Researcher: The target is a YopX domain-containing protein from Bacillota.

Its sequence: MRMKTGKYYIGDPCYVVEDQNDWIKLLEDTNYFENKNQSYKGQPIYCGGTAYGDGCYESNKGKCYGVDAGLLGIMPVEVIDIPETEAEFLGSIETFDKDFDVEIGKGLFIFGDIIIDTRE

The starting minibinder, of 75 residues: QRYVPARAYRFTVTGPDGRRHVVRMIAAAPERRREYAESFGATVIVEEIDASEADPDGLNRFMALVRAYRDRLAQ

A model of the two together, with the target as the first chain:
């Protein structure tokens, strides 16, 4: 998958979708994030399940990501329901200055040069 | 690539208005939850508790509480 240059939230999507009805709809629309192509508010997103469910998972950059819905993903900052400064307490806000590749599957999360391998 | 399991915690949250709330929940990153609440002027004490004491709706209650502080500060 290919994403456009821009600013993105990386983390558990449950923290950044405030409305419960929106959350339920997102789960339904994505088949609980099993679909390869996912969207939220008209923008592509990519989320998936972690290998051990809830917990804290470290990236190759040394940042720990807290997970309370057993999920990790990437969402453009334009579509998250909370301010970027708030989201930084719940995941990370990352700027990609070029288009980048995304790969998610079987507990492996690759967002350009950021790798979160939850299987280890 | 370190994995740390989620555990149960009691969050004692004193808001910027001085009012005190207690939330018991499973949390993956309790210190980041404390920092989040404190970014809006709360004071938070975090104490690990037995998993059987966790409120299954606790995360939702915690997020709603902290976001109420956010919204009051925006007034």
């Amino acid at each position: 998958m290919r994403m456009k240059t821009g600013k993105y939230y990386i983390g558990d999507p449950c923290y950044v979708v405030e409305d419960q009805n929106d959350w339920i709809k997102l789960l339904e629309d994505t088949n609980y994030f099993e679909n390869k192509n996912q969207s939220y508010k008209g923008q592509p997103i990519y989320c998936g399940g972690t290998a051990y469910g809830d917990g804290c998972y470290e990236s190759n950059k040394g940042k720990c990501y807290g997970v309370d819905a057993g999920l990790l993903g990437i969402m453009p900052v334009e579509v998250i329901d909370i301010p970027e400064t708030e989201a930084e307490f719940l995941g990370s806000i990352e700027t990609f200055d070029k288009d980048f590749d995304v790969e998610i599957g079987k507990g492996l999360f690759i967002f350009g040069d950021i790798i979160i391998d939850t299987r280890e | 690539q370190r994995y740390v399991p989620a555990r149960a915690y009691r969050f004692t949250v004193t808001g910027p208005d001085g009012r005190r709330h207690v939330v018991r929940m499973i949390a993956a990153a309790p210190e980041r939850r404390r920092e989040y609440a404190e970014s809006f002027g709360a004071t938070v004490i975090v104490e690990e508790i037995d998993a059987s004491e966790a409120d299954p709706d606790g995360l939702n209650r915690f997020m709603a509480l902290v976001r109420a502080y956010r919204d009051r500060l925006a007034q």

What is the site like?

Modeller: It spans helices, strands and loops, mixing the target's Tyr15, Tyr57, Phe89 and Leu90 with acidic Glu18, Asp68 and Glu86. Every structure and binding outcome here is a computed prediction, with nothing measured. The starting binder, our first baseline, has no reliable placement on the target.

Researcher: What do the binder swaps Gln1Arg, Tyr3Arg, Ala6Leu and Glu35Asn do together?

Modeller: Predicted binding is reduced. Neither design has a dependable pose, so contacts cannot explain why.

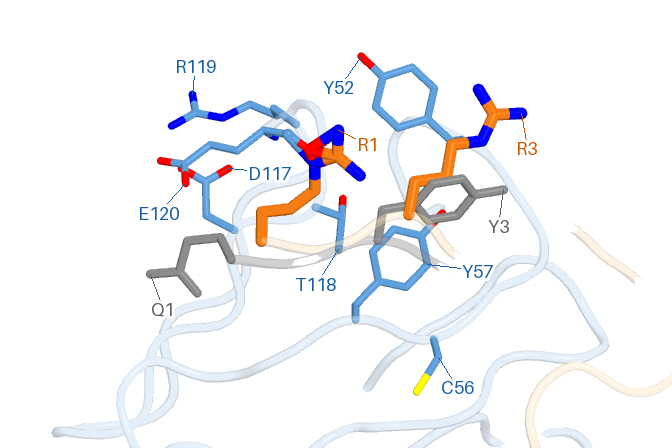
Tyr3Arg and Gln1Arg near target Tyr52, Tyr57 and Glu120, with old side chains gray, new ones orange and target residues blue. These views use one predicted model apiece and draw its polar contacts as dashes; a bond that most other predictions lack is treated as absent in the text.

Researcher: And Phe40Tyr?

Modeller: It gives a predicted loss. The swap adds a hydroxyl to a ring in the first helix, and placement stays uncertain.

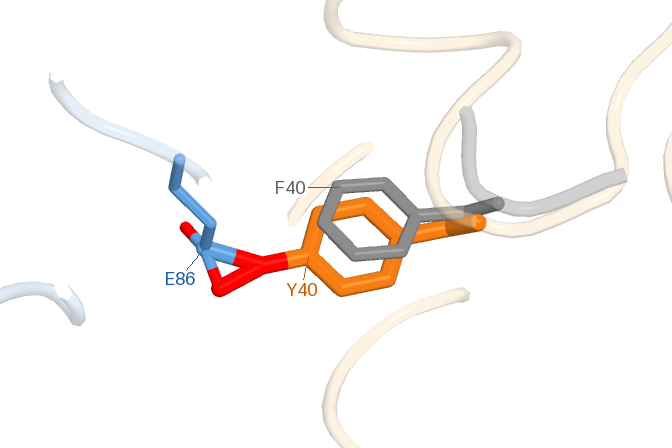
Phe40Tyr with target Glu86.

Researcher: What about Arg2Leu, Arg32Leu, Arg33Glu and Ser39Glu?

Modeller: Predicted affinity falls. A more negative binder might suit this acidic site poorly, but there is no trustworthy pose to support that.

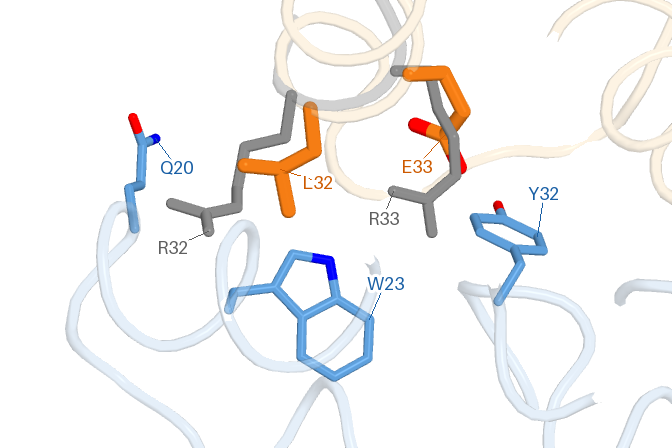
Arg32Leu and Arg33Glu near target Gln20, Trp23 and Tyr32, with the old binder overlaid on the new pose.

Researcher: Arg2Ile, Glu35Leu, Tyr36Leu and Leu59Phe?

Modeller: This mutant is predicted to bind worse. It is more hydrophobic yet still finds no clear position, and the starting design remains the baseline.

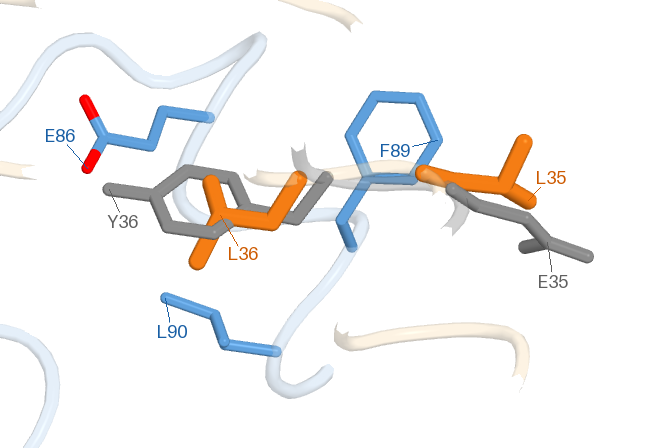
Tyr36Leu and Glu35Leu with target Glu86, Phe89 and Leu90.

Researcher: How does Arg33Leu fare?

Modeller: Predicted binding is greatly improved, making this the baseline. The binder now has a defined pose, although Leu33, in the first helix, only grazes target Leu90. The benefit may therefore come from removing a long, charged side chain beside a hydrophobic patch.

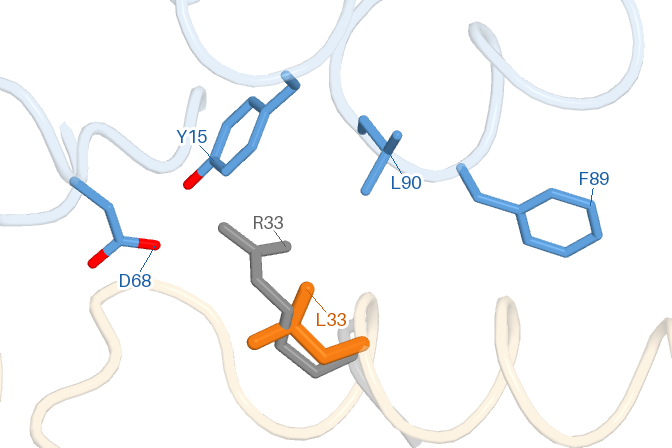
Arg33Leu with target Tyr15, Asp68, Phe89 and Leu90.

Researcher: What does adding Arg2Phe do?

Modeller: Predicted affinity falls sharply. Both residues make a backbone-to-backbone hydrogen bond from the binder's N-terminal loop to target Glu58, so that contact does not explain it. Losing a positive charge near the glutamate is a plausible cause.

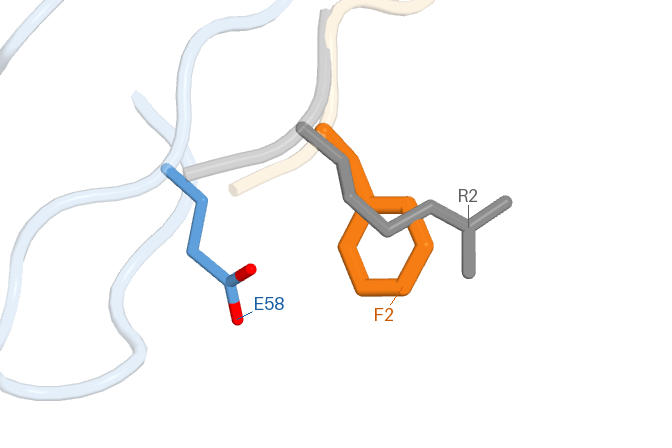
Arg2Phe with target Glu58.

Researcher: And Arg32Tyr?

Modeller: That brings a large predicted gain and joins the baseline. Arg32, in the first helix, lies against target Phe89 and hydrogen-bonds to the backbone of Glu88 and Phe89, but sits near the target's positive Lys63. Tyrosine instead rests on target Cys64 and hydrogen-bonds to its backbone, while binder Met63 gains contact with target Leu90. Relief of charge repulsion and a better fit probably both contribute.

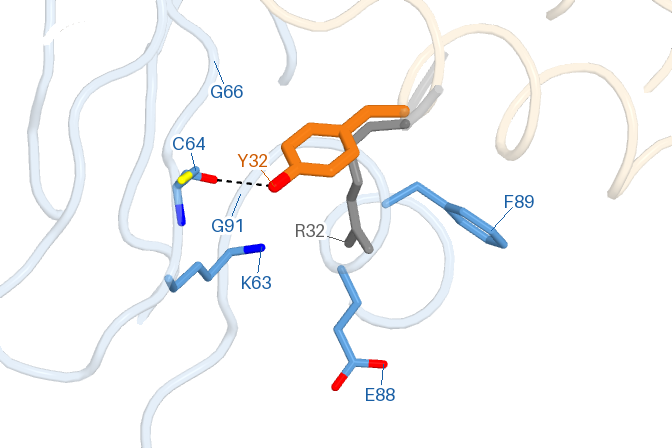
Arg32Tyr with target Lys63, Cys64, Glu88 and Phe89.

Researcher: What about Gln1Lys, Pro5Arg, Ala27Met and Arg67Ala?

Modeller: The mutant is far less likely to bind, by the model, and its placement becomes uncertain. The first three positions only brush the target in the baseline. Arg67, in the second helix, forms a salt bridge with target Glu18 and a hydrogen bond to the backbone of target Tyr15. Its removal is a natural suspect, though not isolated here.

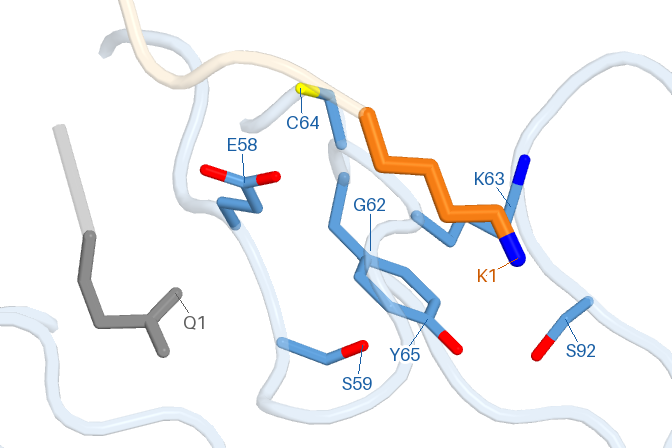
Gln1Lys near target Glu58, Ser59 and Lys63, with the mutant overlaid on the baseline's pose.

Researcher: Val4Thr, Tyr36Trp, Ala42Ile and Arg72Leu?

Modeller: Predicted affinity rises, and all four enter the baseline. Like the tyrosine, Trp36 in the first helix hydrogen-bonds to target Glu86 and lies against Glu86, Phe89 and Leu90; its larger ring may cover them better. Thr4 keeps a backbone hydrogen bond with target Cys56, while positions 42 and 72 make no lasting contact. Binder Arg2 regains its backbone bond to target Glu58, and binder Met63 leaves target Leu90. No single swap can take the credit.

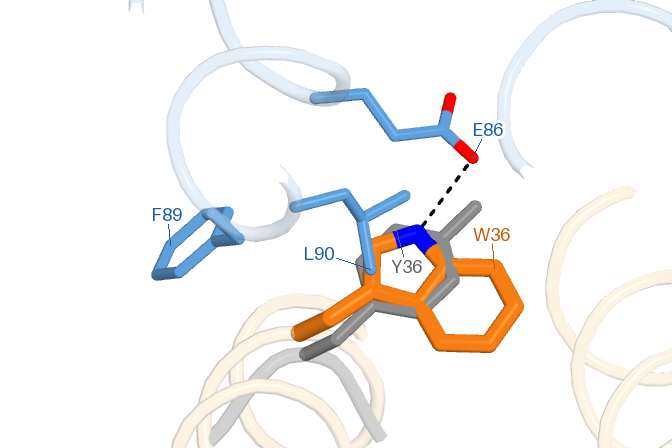
Tyr36Trp with target Glu86, Phe89 and Leu90.

Researcher: How does Phe40Asn fare?

Modeller: Predicted binding is reduced. The ring's packing against target Glu86 gives way to a hydrogen bond, and binder Arg67 loses its bond to target Tyr15. A small polar group seems a poor substitute for that broad surface.

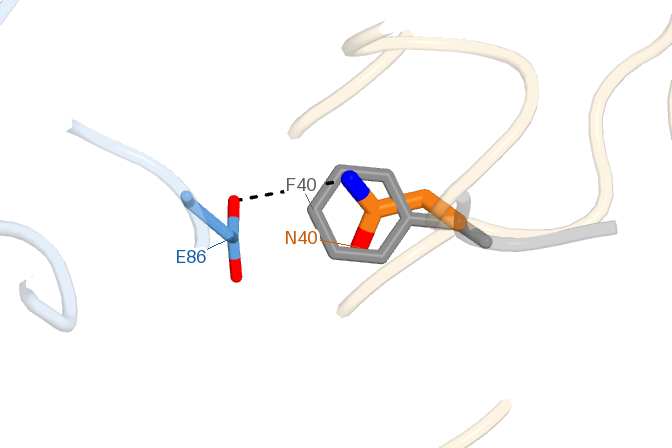
Phe40Asn with target Glu86.

Researcher: And Trp36Ile?

Modeller: There is a large predicted loss, with no reliable pose left. Isoleucine is hydrophobic, but its side chain cannot hydrogen-bond to target Glu86 and probably cannot span target Phe89 and Leu90 as tyrosine and tryptophan do.

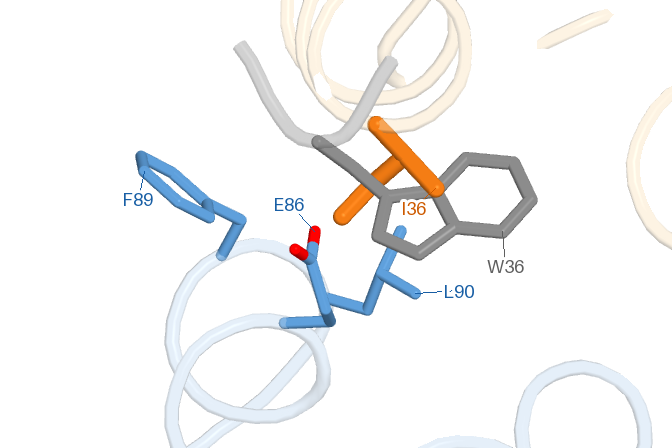
Trp36Ile with target Glu86, Phe89 and Leu90.

Researcher: What about Tyr3Arg, Leu33Phe, Glu35Trp and Leu59Lys?

Modeller: This mutant is predicted to bind far worse and cannot be placed with confidence. In the baseline, Tyr3 nestles against target Tyr52 and Tyr57 and hydrogen-bonds to the backbone of Asp54. Glu35 meets target Phe89, Leu59 meets target Asp68, and Leu33 skims target Leu90. With so much disturbed, the cause stays open.

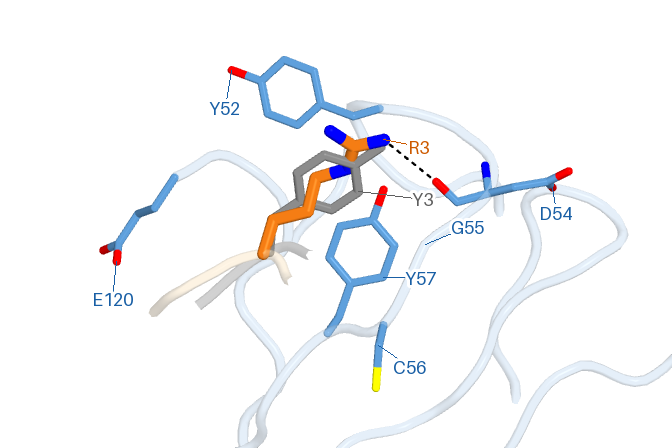
Tyr3Arg with target Tyr52, Asp54 and Tyr57.

Researcher: What does Ala28Arg do?

Modeller: Predicted affinity falls steeply, and the pose becomes unreliable. Ala28, in a loop, fits against target Gly55, Gly66 and Val67 while its backbone hydrogen-bonds to target Asp68. Arginine probably lacks room there, despite the nearby negative charge.

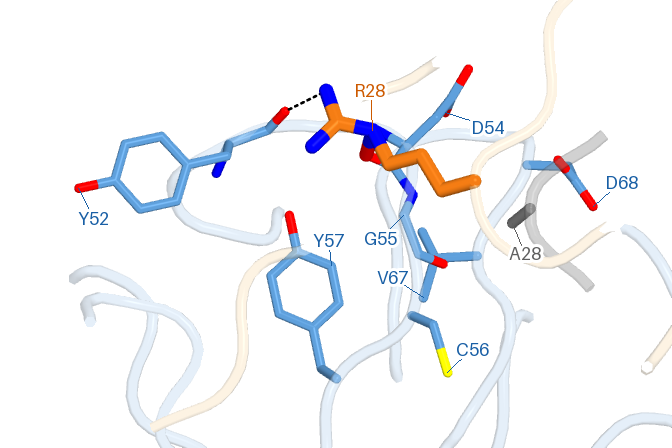
Ala28Arg with target Gly55, Val67 and Asp68.

Researcher: And Arg70Met?

Modeller: Predicted binding is greatly reduced, with no settled pose. Arg70, in the second helix, forms salt bridges with target Glu18 and Glu86. Methionine is also long but is neutral, which suggests that the charge matters.

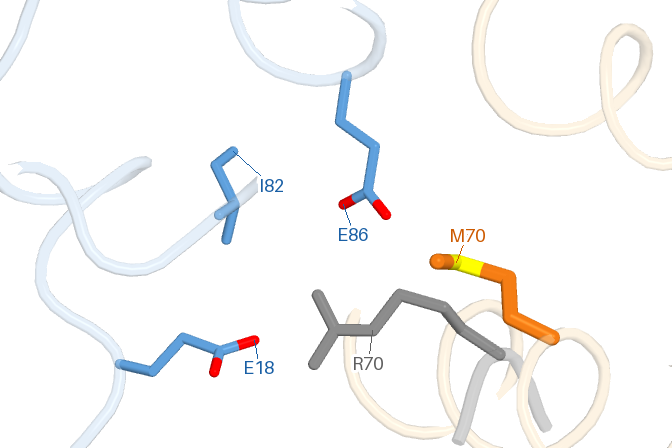
Arg70Met with target Glu18, Ile82 and Glu86.

Researcher: How about Ala28Gly?

Modeller: Predicted binding is essentially unchanged, and the baseline keeps alanine. Glycine retains the backbone bond to target Asp68 but loses the packing against Gly55, Gly66 and Val67. The methyl group apparently adds little overall.

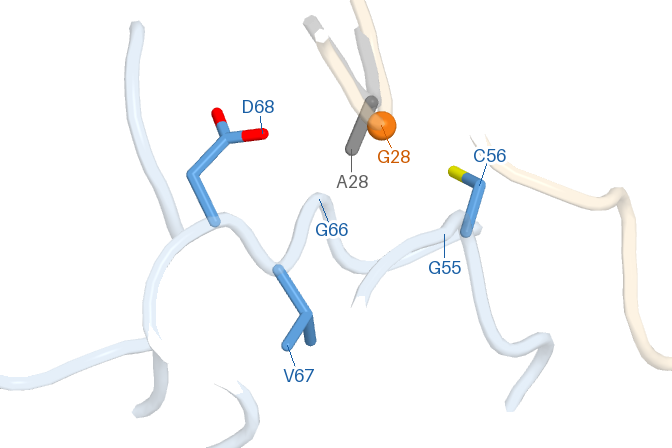
Ala28Gly with target Gly55, Gly66, Val67 and Asp68.

Researcher: And Ala28Tyr?

Modeller: It causes a large predicted loss and leaves placement uncertain. Since alanine and glycine are tolerated while arginine and tyrosine are not, space beside target Gly55 and Gly66 looks like the constraint.

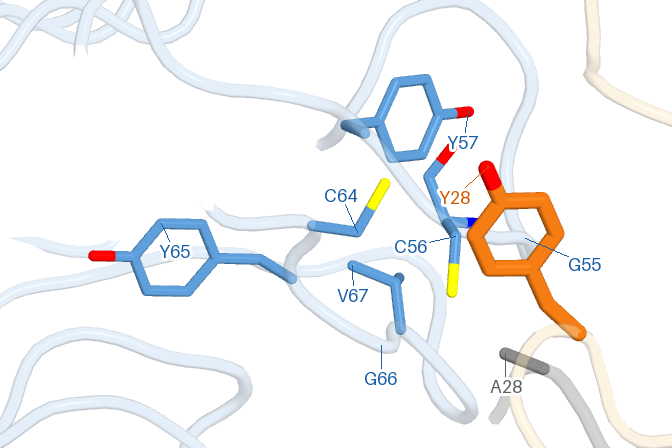
Ala28Tyr near target Gly55, Gly66 and Val67, with the mutant overlaid on the baseline's pose.

Researcher: What do Ala6Val, Ile26Val, Ala29Gly and Leu33Phe do?

Modeller: Predicted affinity falls a long way. Val6 still meets target Asp54, Val26 still brushes target Asp68, and Gly29 loses faint contacts. Phe33 reaches further than leucine, pressing against target Tyr15, Asp68 and Leu90. Meanwhile binder Tyr32 trades its hydrogen bond to target Cys64 for one to Tyr15, and binder Ala28 loses contact with target Val67. The bigger ring may displace its neighbours, though the other swaps could contribute. New contacts need not mean better predicted binding.

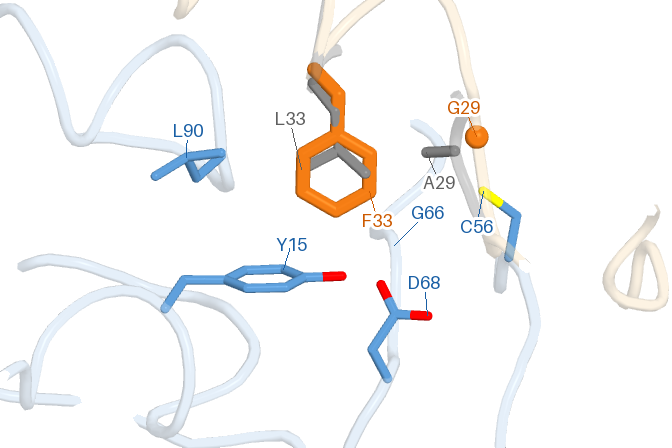
Leu33Phe and Ala29Gly with target Tyr15, Cys56, Gly66, Asp68 and Leu90.

Researcher: How does Arg70Ser fare?

Modeller: By the model, it is much less likely to bind. Serine makes no persistent target contact, so the salt bridges to target Glu18 and Glu86 are gone. As with methionine, the missing charge is the likely reason.

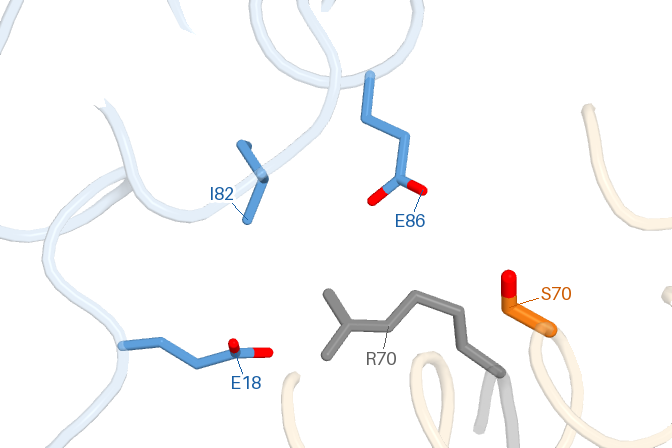
Arg70Ser with target Glu18, Ile82 and Glu86.

Researcher: And Ile26Val, Ala27Lys, Leu33Ile and Arg70Met?

Modeller: Predicted binding is severely reduced, without a dependable pose. In the baseline, strand residues Ile26 and Ala27 lightly touch target Asp68, as Leu33 does target Leu90. Arg70Met alone gives a large predicted loss, so this says little about the other swaps.

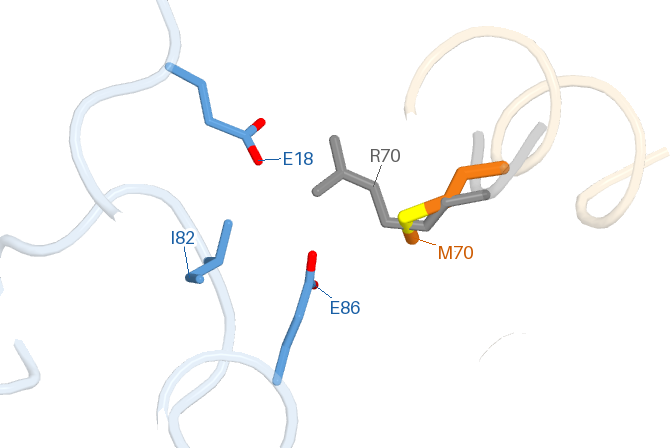
Arg70Met near target Glu18, Ile82 and Glu86, with the mutant overlaid on the baseline's pose.

Researcher: Which design is best overall?

Modeller: The one carrying Val4Thr, Arg32Tyr, Arg33Leu, Tyr36Trp, Ala42Ile and Arg72Leu. It has a confidently modelled interface and is predicted to bind far better than the start.

Its sequence: QRYTPARAYRFTVTGPDGRRHVVRMIAAAPEYLREWAESFGITVIVEEIDASEADPDGLNRFMALVRAYRDLLAQ

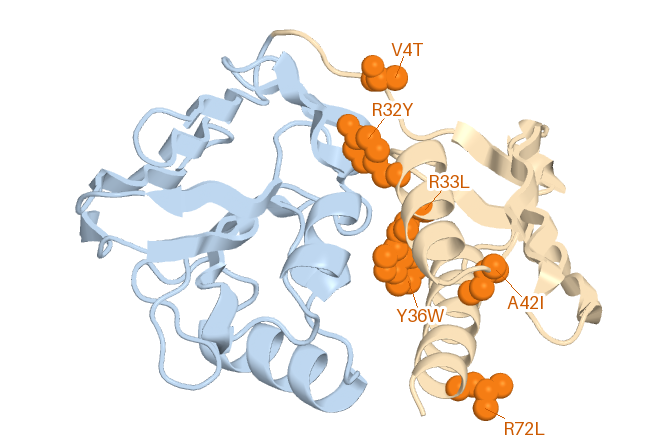
The whole final complex, with the target pale blue, the binder pale orange and side chains that differ from the start as orange spheres.

Researcher: So what does this target want from a binder?

Modeller: In the first helix, the predictions favor Tyr32 against target Cys64, leucine at 33, and an aromatic hydrogen-bond donor at 36 covering target Glu86, Phe89 and Leu90. At 40, they prefer phenylalanine to tyrosine or asparagine.

In the second helix, they favor long, positive side chains: Arg70 bridging target Glu18 and Glu86 and, less certainly, Arg67 beside Glu18. The N-terminal loop pairs its backbone with target Cys56 and Glu58, while Arg2 adds a salt bridge to Glu58 and Tyr3 meets the target's Tyr52 and Tyr57.

Binder position 28 is best kept tiny, as alanine or glycine. The predictions argue against bulk there, against arginine at 32 or 33, and against removing the ring at 36 or the positive charge at 2 or 70. Even on this acidic site, positive charge appears to help only where it has room and a suitable partner.